The target was the bacterial sulfur carrier protein ThiS: MKLTINGEDREVAGGTVLALLAELGLNPAATVVEHNHEIVERAAYQETALAEGDVLELVRIVGGG

The starting design was an antibody Fv: VH: QVQLVQSGAEVKKPGSSVKVSCKASGGSISDDPISWVRQAPGQGLEWMGWIFLIIEYTNYAQKFQGRVIITADESSNTAYMELNSLKSEDTAVYYCAKLTIYNDSIDDFGDFEYKDIWGQGTMVTVSS VL: DIVLTQTPLSLPVSLGDQASISCRSSQSLLYSLGNTYLHWYLQKPGQSPKLLIYKASNRSSGVPDRFSGSGSGTDFTLKISRVEAEDLGVYFCSQGDLYGTTTFGAGTKLELK

Modelled complex:
């Protein structure tokens, strides 16, 4: 599955937003997800399906030290 | 340092239920999955499920679906595992574990490590 | 369901021996980004399990370099180049990416001859 992530095309396994975060090594507690120009609430990560050509912005929340 | 402290040993009759607690200190119960794993005497490890409070989701092993309830209370920083309709084969040590993906790379996806913290275990004995 | 088969189930050793433990998966554990979610845990006598190796070949923090993991796809190996007394216990392989399901192998007991 090909997605645009932070402005770059990437080949990933796909599935849900949660599955994508696992694949990318991103903790939901430290990540904000925008999927096709809409913020995805964390409670929806495990049920939000990704489709070919979807556009995501993933923003990491930088924590303490 | 993060620590997980579990409730004490329990002796139960067949057909009853048990609820084991797992209290976190030095870190949050809510920002990583809290897994439950059991080990029957002299046997291997068996994953039961996890709760991930911040995404409001609980994932159960198929074997335990319908018999196990995993919950957590953020205000007390405590996770719980309740196992219903107990049988003698449920006699085991029950562990909780906090499993974390750690990734401090700003620019690179897919390069990360795992870290684990385990509770001390809770012996549950089911006998008639 | 993914089944992990460990061999041997018991591995008697003398201190200083090299040890080798196998884990075979019923399905390939290779994912699209090259990650392999196969892990090794050590449970020392009377203790909780502890992560030893993650993603097939990466040592967890504080794990000595005499431990090494290798393999890909379905066949994986944990090696100990020189067994010390603190290495005795039960070794479990495990599969999972933390946000999905997890399974464990049956365990390999590393014990003195």

Residues are numbered sequentially along each chain, not by an antibody scheme. All structures were predicted, and every effect on binding was computed from them rather than measured.

The Fv sat around the target's Leu18–Leu24 helical stretch and the loop that follows it. Heavy Asp31 and Asp32 of CDR-H1 hydrogen-bonded to target Asn27. CDR-H2 covered target Leu18, Pro28 and Ala29 and reached a second helical patch at Arg42, Ala43 and Gln46. CDR-H3 lay over target Leu24, Gly25 and Leu26, extending to Arg10 and Arg60, while CDR-L1 and CDR-L3 mainly met the first helix. This design was the first baseline.

## Design 1: heavy F109S

Heavy F109S, in CDR-H3, was predicted to weaken binding. The phenylalanine had rested against target Arg10, Leu24 and Leu26, whereas serine reached only Leu24. Heavy Ile106 picked up target Leu26 and Leu58, but apparently could not replace the ring's nonpolar cover.

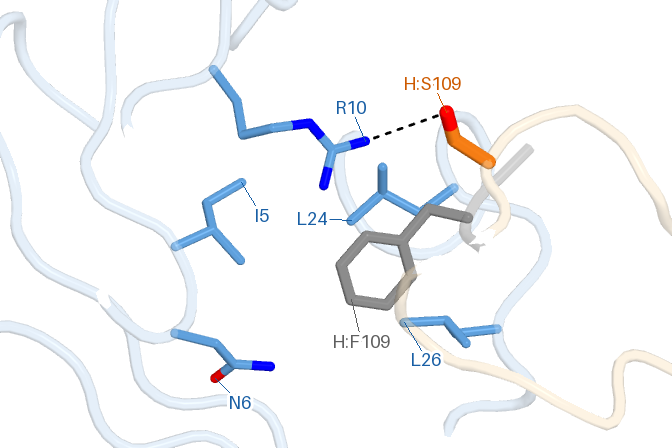
Heavy F109S near target Arg10, Leu24 and Leu26, with the old side chain gray, the new one orange and target residues blue. Only one of the repeated predictions is pictured each time, with dashes for its possible hydrogen bonds; the text follows the consensus of the predictions, so the two can differ.

## Design 2: heavy E56W

With heavy E56W in CDR-H2, predicted affinity fell. Tryptophan met only target Ala43, as glutamate had, so its bulk found no new partner. Heavy Phe109 also lost target Leu26, which may have contributed.

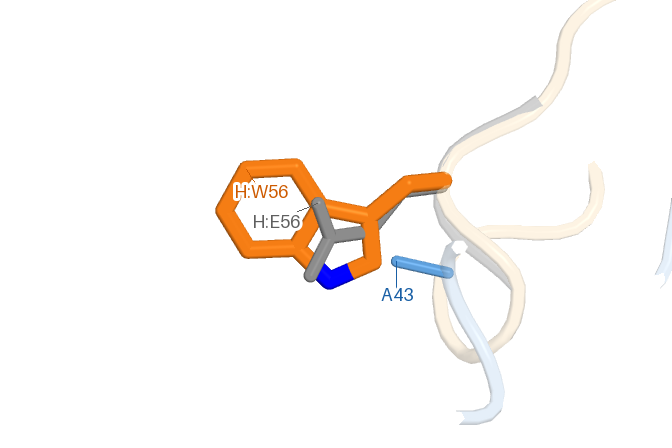
Heavy E56W beside target Ala43.

## Design 3: light L33Y

Light L33Y left the modelled interface essentially unchanged. Leucine at this CDR-L1 position had touched target Glu23 and Leu24; tyrosine kept only Leu24, perhaps the more useful contact. Leucine stayed.

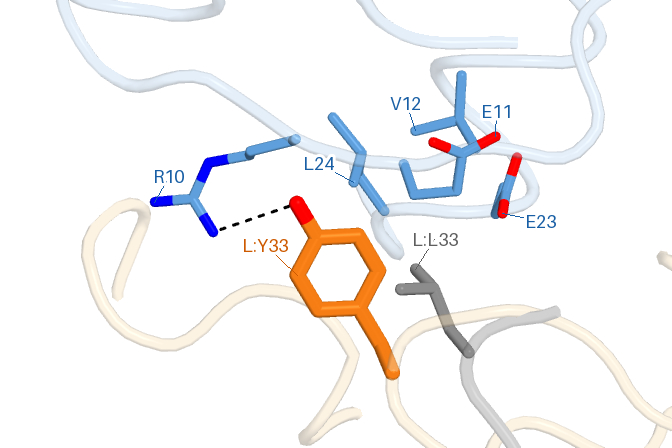
Light L33Y near target Glu23 and Leu24.

## Design 4: heavy Y57L and F112R

Combining heavy Y57L in CDR-H2 with heavy F112R in CDR-H3 ranked far lower, and the complex could not be modelled reliably. Tyr57 had lain against target Gln46, and Phe112 against Leu24 and Gly25. A charged arginine plausibly suited that nonpolar patch poorly, but the two effects could not be separated.

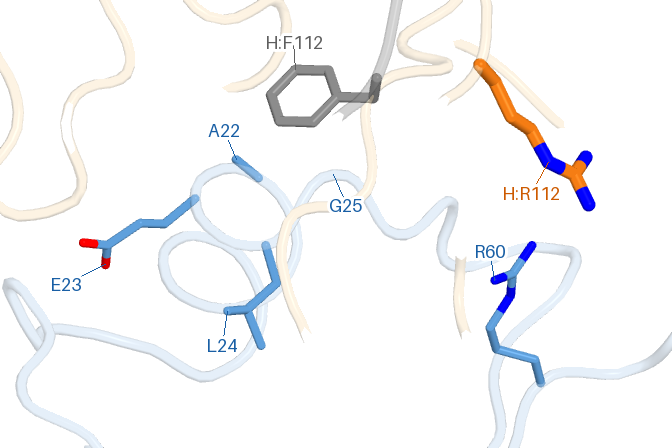
Heavy F112R near target Leu24 and Gly25, with the variant laid onto the earlier design's pose.

## Design 5: light Y99W

The modelled interface deteriorated with light Y99W in CDR-L3. Both rings contacted target Leu18, Ala22 and Pro28. Elsewhere, despite some gains, heavy Asp31, Ile101 and Phe112 lost contacts with target Asn27, Gly25 and Leu24, respectively, suggesting that the larger indole shifted the fit.

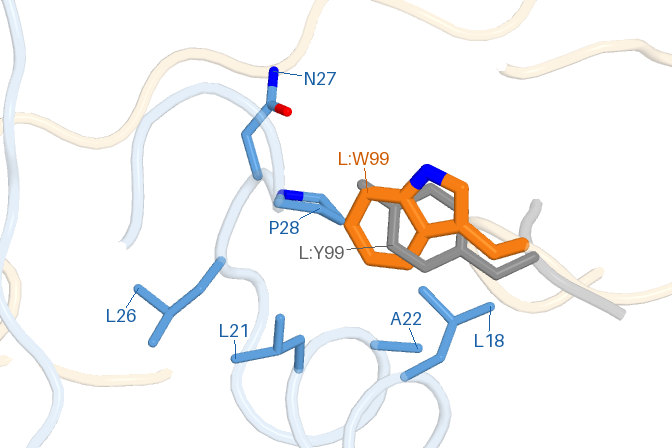
Light Y99W among target Leu18, Ala22 and Pro28.

## Design 6: heavy I55T

Heavy I55T was predicted to weaken binding sharply, leaving no dependable pose. This CDR-H2 isoleucine had bridged target Leu18, Pro28 and Arg42. Threonine is also branched, but was probably too short and polar for that greasy site.

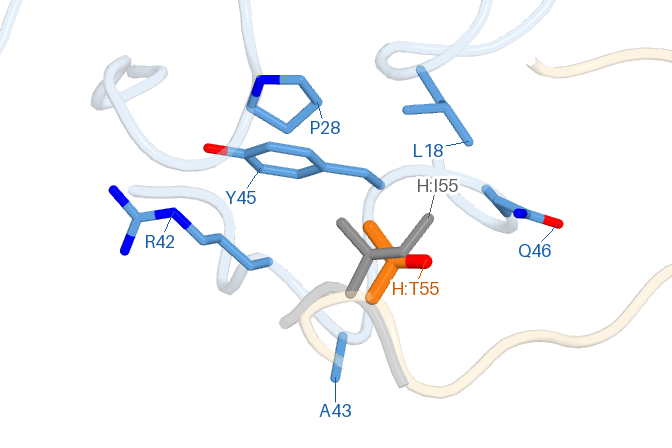
Heavy I55T near target Leu18, Pro28 and Arg42.

## Design 7: heavy Y57T

Predicted affinity rose with heavy Y57T. Threonine kept the contact with target Gln46, so the ring appeared unnecessary. Light Asn35 gained a hydrogen bond to the target's Glu23 backbone, but that bond had also appeared in design 1, and the contacts did not fully explain the gain. This became the baseline.

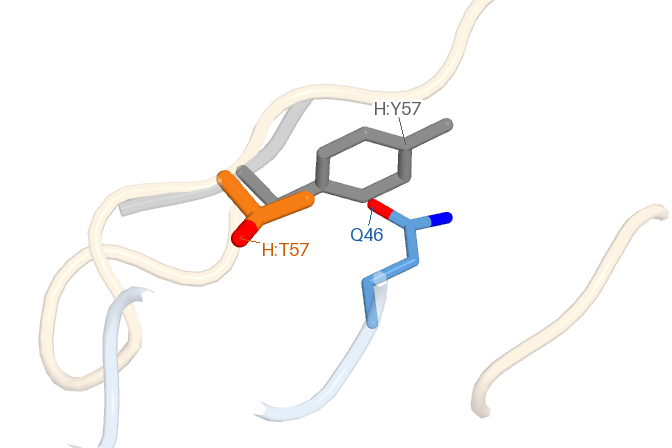
Heavy Y57T beside target Gln46.

## Design 8: heavy N103Q

Heavy N103Q, in CDR-H3, ranked lower. In the baseline, asparagine hydrogen-bonded to the target's Gly25 backbone and, through its own backbone, to Arg60. Glutamine made neither bond and only grazed the surface, probably because its extra methylene misplaced the amide.

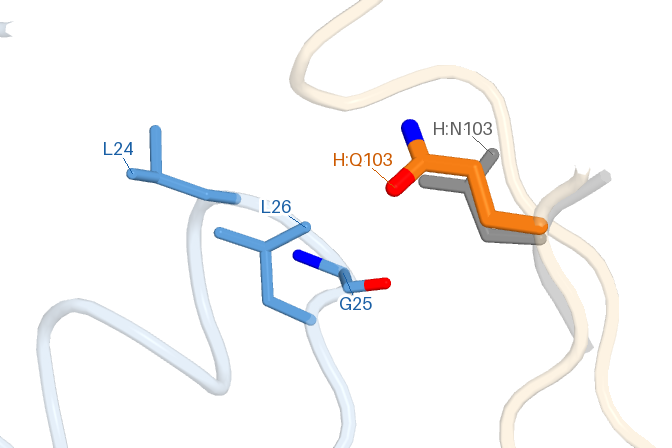
Heavy N103Q near target Leu24, Gly25 and Leu26.

## Design 9: heavy D104E and light D97S

Together, heavy D104E and light D97S lowered predicted affinity. Either acid at CDR-H3 position 104 merely brushed target Arg60. In CDR-L3, serine loosened the contact that Asp97 had made with target Ala22. That was the clearer change, although the pair did not isolate it.

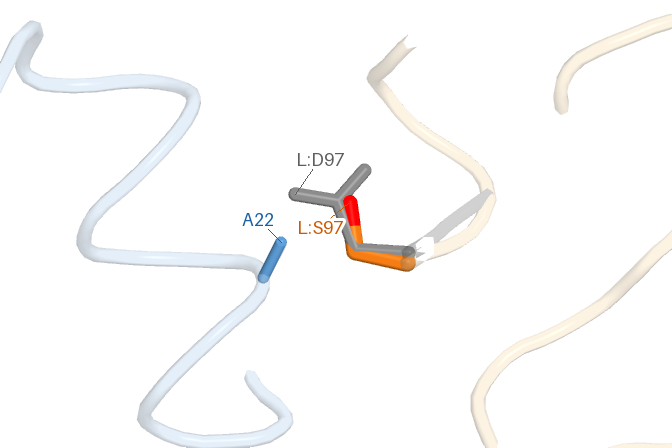
Light D97S beside target Ala22.

## Design 10: heavy D31Y and light Y31R

With heavy D31Y and light Y31R, the modelled interface improved. Heavy Tyr31 kept the backbone hydrogen bond to target Asn27 and the contact with Ala29, which a ring may cover better. Light Arg31, in CDR-L1, skimmed target Ala13 and now Glu23, offering a complementary charge but no evident salt bridge.

Heavy Trp50 gained target Leu18, while light Ser32 and Asn35 lost hydrogen bonds to the target backbone. Neither substitution could be credited alone, and both entered the baseline.

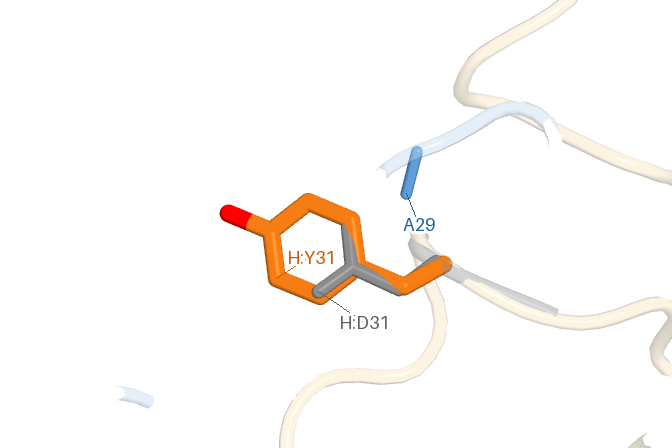
Heavy D31Y beside target Ala29.

## Design 11: light D97S

Light D97S, now on its own, caused a large fall in predicted affinity. Serine made no lasting target contact where aspartate had met Ala22. Heavy Trp50, heavy Asn103 and light Leu33 also lost their contacts with target Leu18, Gly25 and Glu23, respectively, so Asp97 may have helped seat the wider interface.

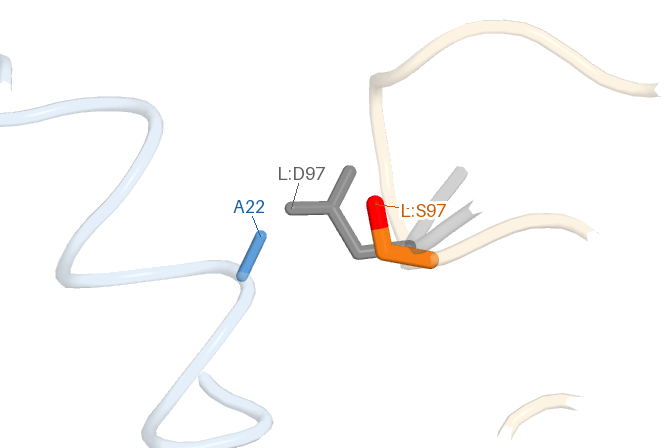
Light D97S near target Ala22.

## Design 12: heavy T57E and F112Y

The design carrying heavy T57E and F112Y ranked lower. Tyr112 retained target Leu24 and Gly25 and added hydrogen bonds to the Ala22 and Glu23 backbone. Glu57 still touched target Gln46 but brought its negative charge close to target Glu47. That repulsion was a plausible cause, and heavy Trp50 also lost target Leu18.

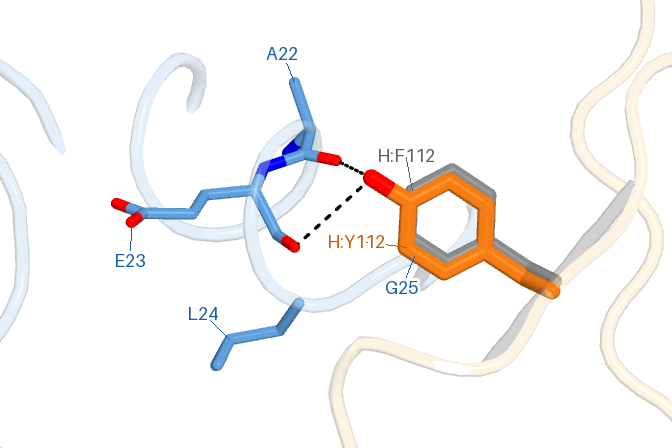
Heavy F112Y against target Ala22, Glu23, Leu24 and Gly25.

## Design 13: heavy I106V and F112Y

Pairing heavy I106V with F112Y left predicted affinity about level, and neither was kept. Tyr112 again bonded to the target's Ala22 and Glu23 backbone, while the shorter Val106 in CDR-H3 nearly lost target Arg60. These effects may have cancelled, or both been small. The result added to the suspicion that Glu57 had hurt design 12.

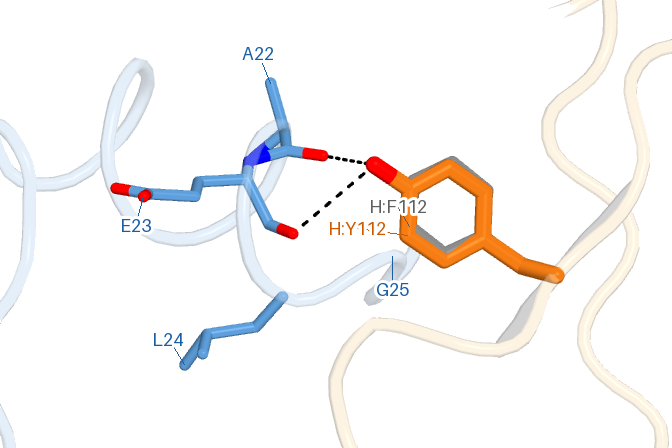
Heavy F112Y beside target residues Ala22 through Gly25.

## Design 14: heavy G110N

Heavy G110N ranked alongside the baseline and was not adopted. This CDR-H3 glycine had formed a backbone-to-backbone hydrogen bond with target Leu24, whereas asparagine held no consistent contact. The bond therefore seemed dispensable.

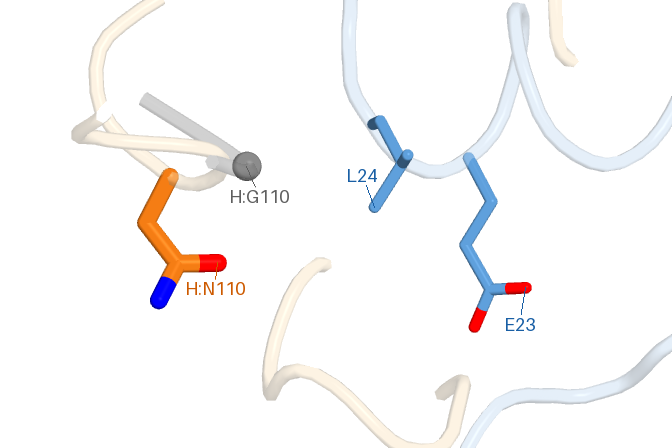
Heavy G110N near target Glu23 and Leu24.

## Design 15: heavy D32V

The modelled interface deteriorated severely with heavy D32V, and the pose became uncertain. The CDR-H1 aspartate had hydrogen-bonded to target Asn27. Valine's side chain cannot do so, which suggested that this polar contact was an anchor.

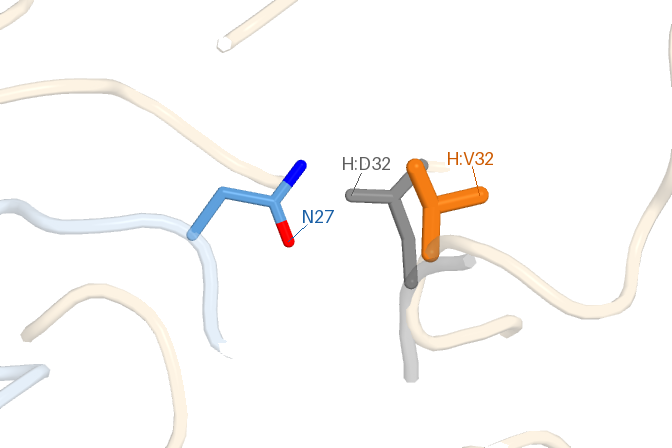
Heavy D32V beside target Asn27.

## Design 16: heavy I55Q

Heavy I55Q was predicted to weaken binding greatly. Glutamine kept target Pro28, Arg42 and Tyr45 and added a hydrogen bond to the Pro28 backbone, but lost Leu18. Light Ser32 also gained hydrogen bonds, without rescuing the design. As with threonine, a polar side chain seemed a poor replacement for isoleucine's hydrophobic packing.

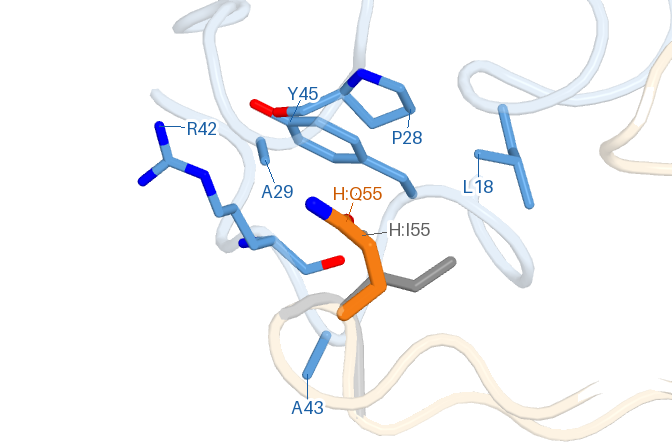
Heavy I55Q among target Leu18, Pro28, Arg42 and Tyr45.

## Design 17: heavy F109Q and F112N

Predicted affinity fell steeply with heavy F109Q and F112N, and no trustworthy pose emerged. Phe109 had covered target Ile5, Arg10, Leu24 and Leu26, and Phe112 had covered Leu24 and Gly25. Replacing both rings with amides probably stripped the hydrophobic center from CDR-H3, though their separate shares were unknown.

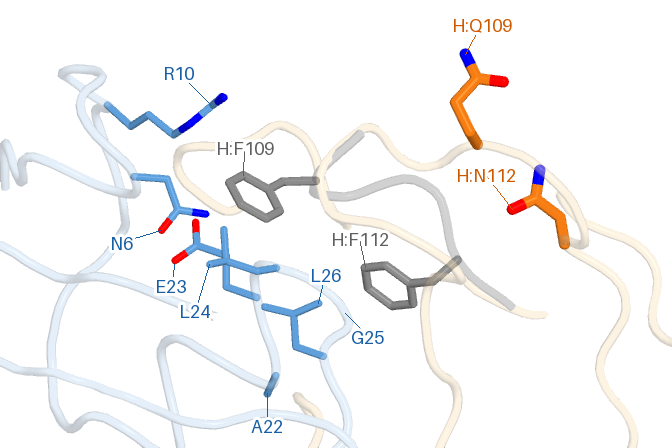
Heavy F109Q and F112N near target Arg10, Leu24, Gly25 and Leu26, with the variant laid onto the earlier design's pose.

## What the predictions favored

Design 10 was the best overall, carrying heavy D31Y, heavy Y57T and light Y31R. It ranked far higher than the start, with a confidently modelled interface.

Its sequences were: VH: QVQLVQSGAEVKKPGSSVKVSCKASGGSISYDPISWVRQAPGQGLEWMGWIFLIIETTNYAQKFQGRVIITADESSNTAYMELNSLKSEDTAVYYCAKLTIYNDSIDDFGDFEYKDIWGQGTMVTVSS VL: DIVLTQTPLSLPVSLGDQASISCRSSQSLLRSLGNTYLHWYLQKPGQSPKLLIYKASNRSSGVPDRFSGSGSGTDFTLKISRVEAEDLGVYFCSQGDLYGTTTFGAGTKLELK

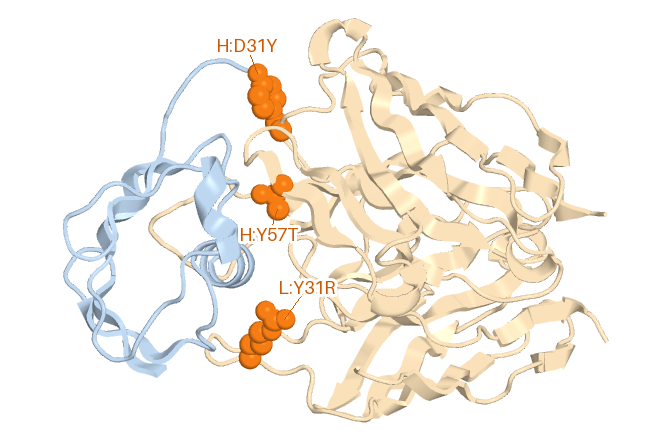
The final complex, with the target pale blue, the binder pale orange and side chains that differ from the start as orange spheres.

The predictions favored hydrophobic cover of two target patches: heavy Ile55 on Leu18 and Pro28, and aromatic rings at heavy 109 and 112 around Leu24. They also favored short polar side chains, with heavy Asp32 bonding to target Asn27, heavy Asn103 to the Gly25 backbone, and light Asp97 resting by Ala22. Threonine was preferred at heavy 57, beside target Gln46, while heavy Tyr31 and light Arg31 were supported only as a pair.

The changes to avoid were polar replacements at heavy 55 or 109, tryptophan at heavy 56 or light 99, valine at heavy 32, glutamine at heavy 103, serine at light 97 and, probably, negative charge near target Glu47. In these models, extra hydrogen bonds did not make up for lost hydrophobic packing.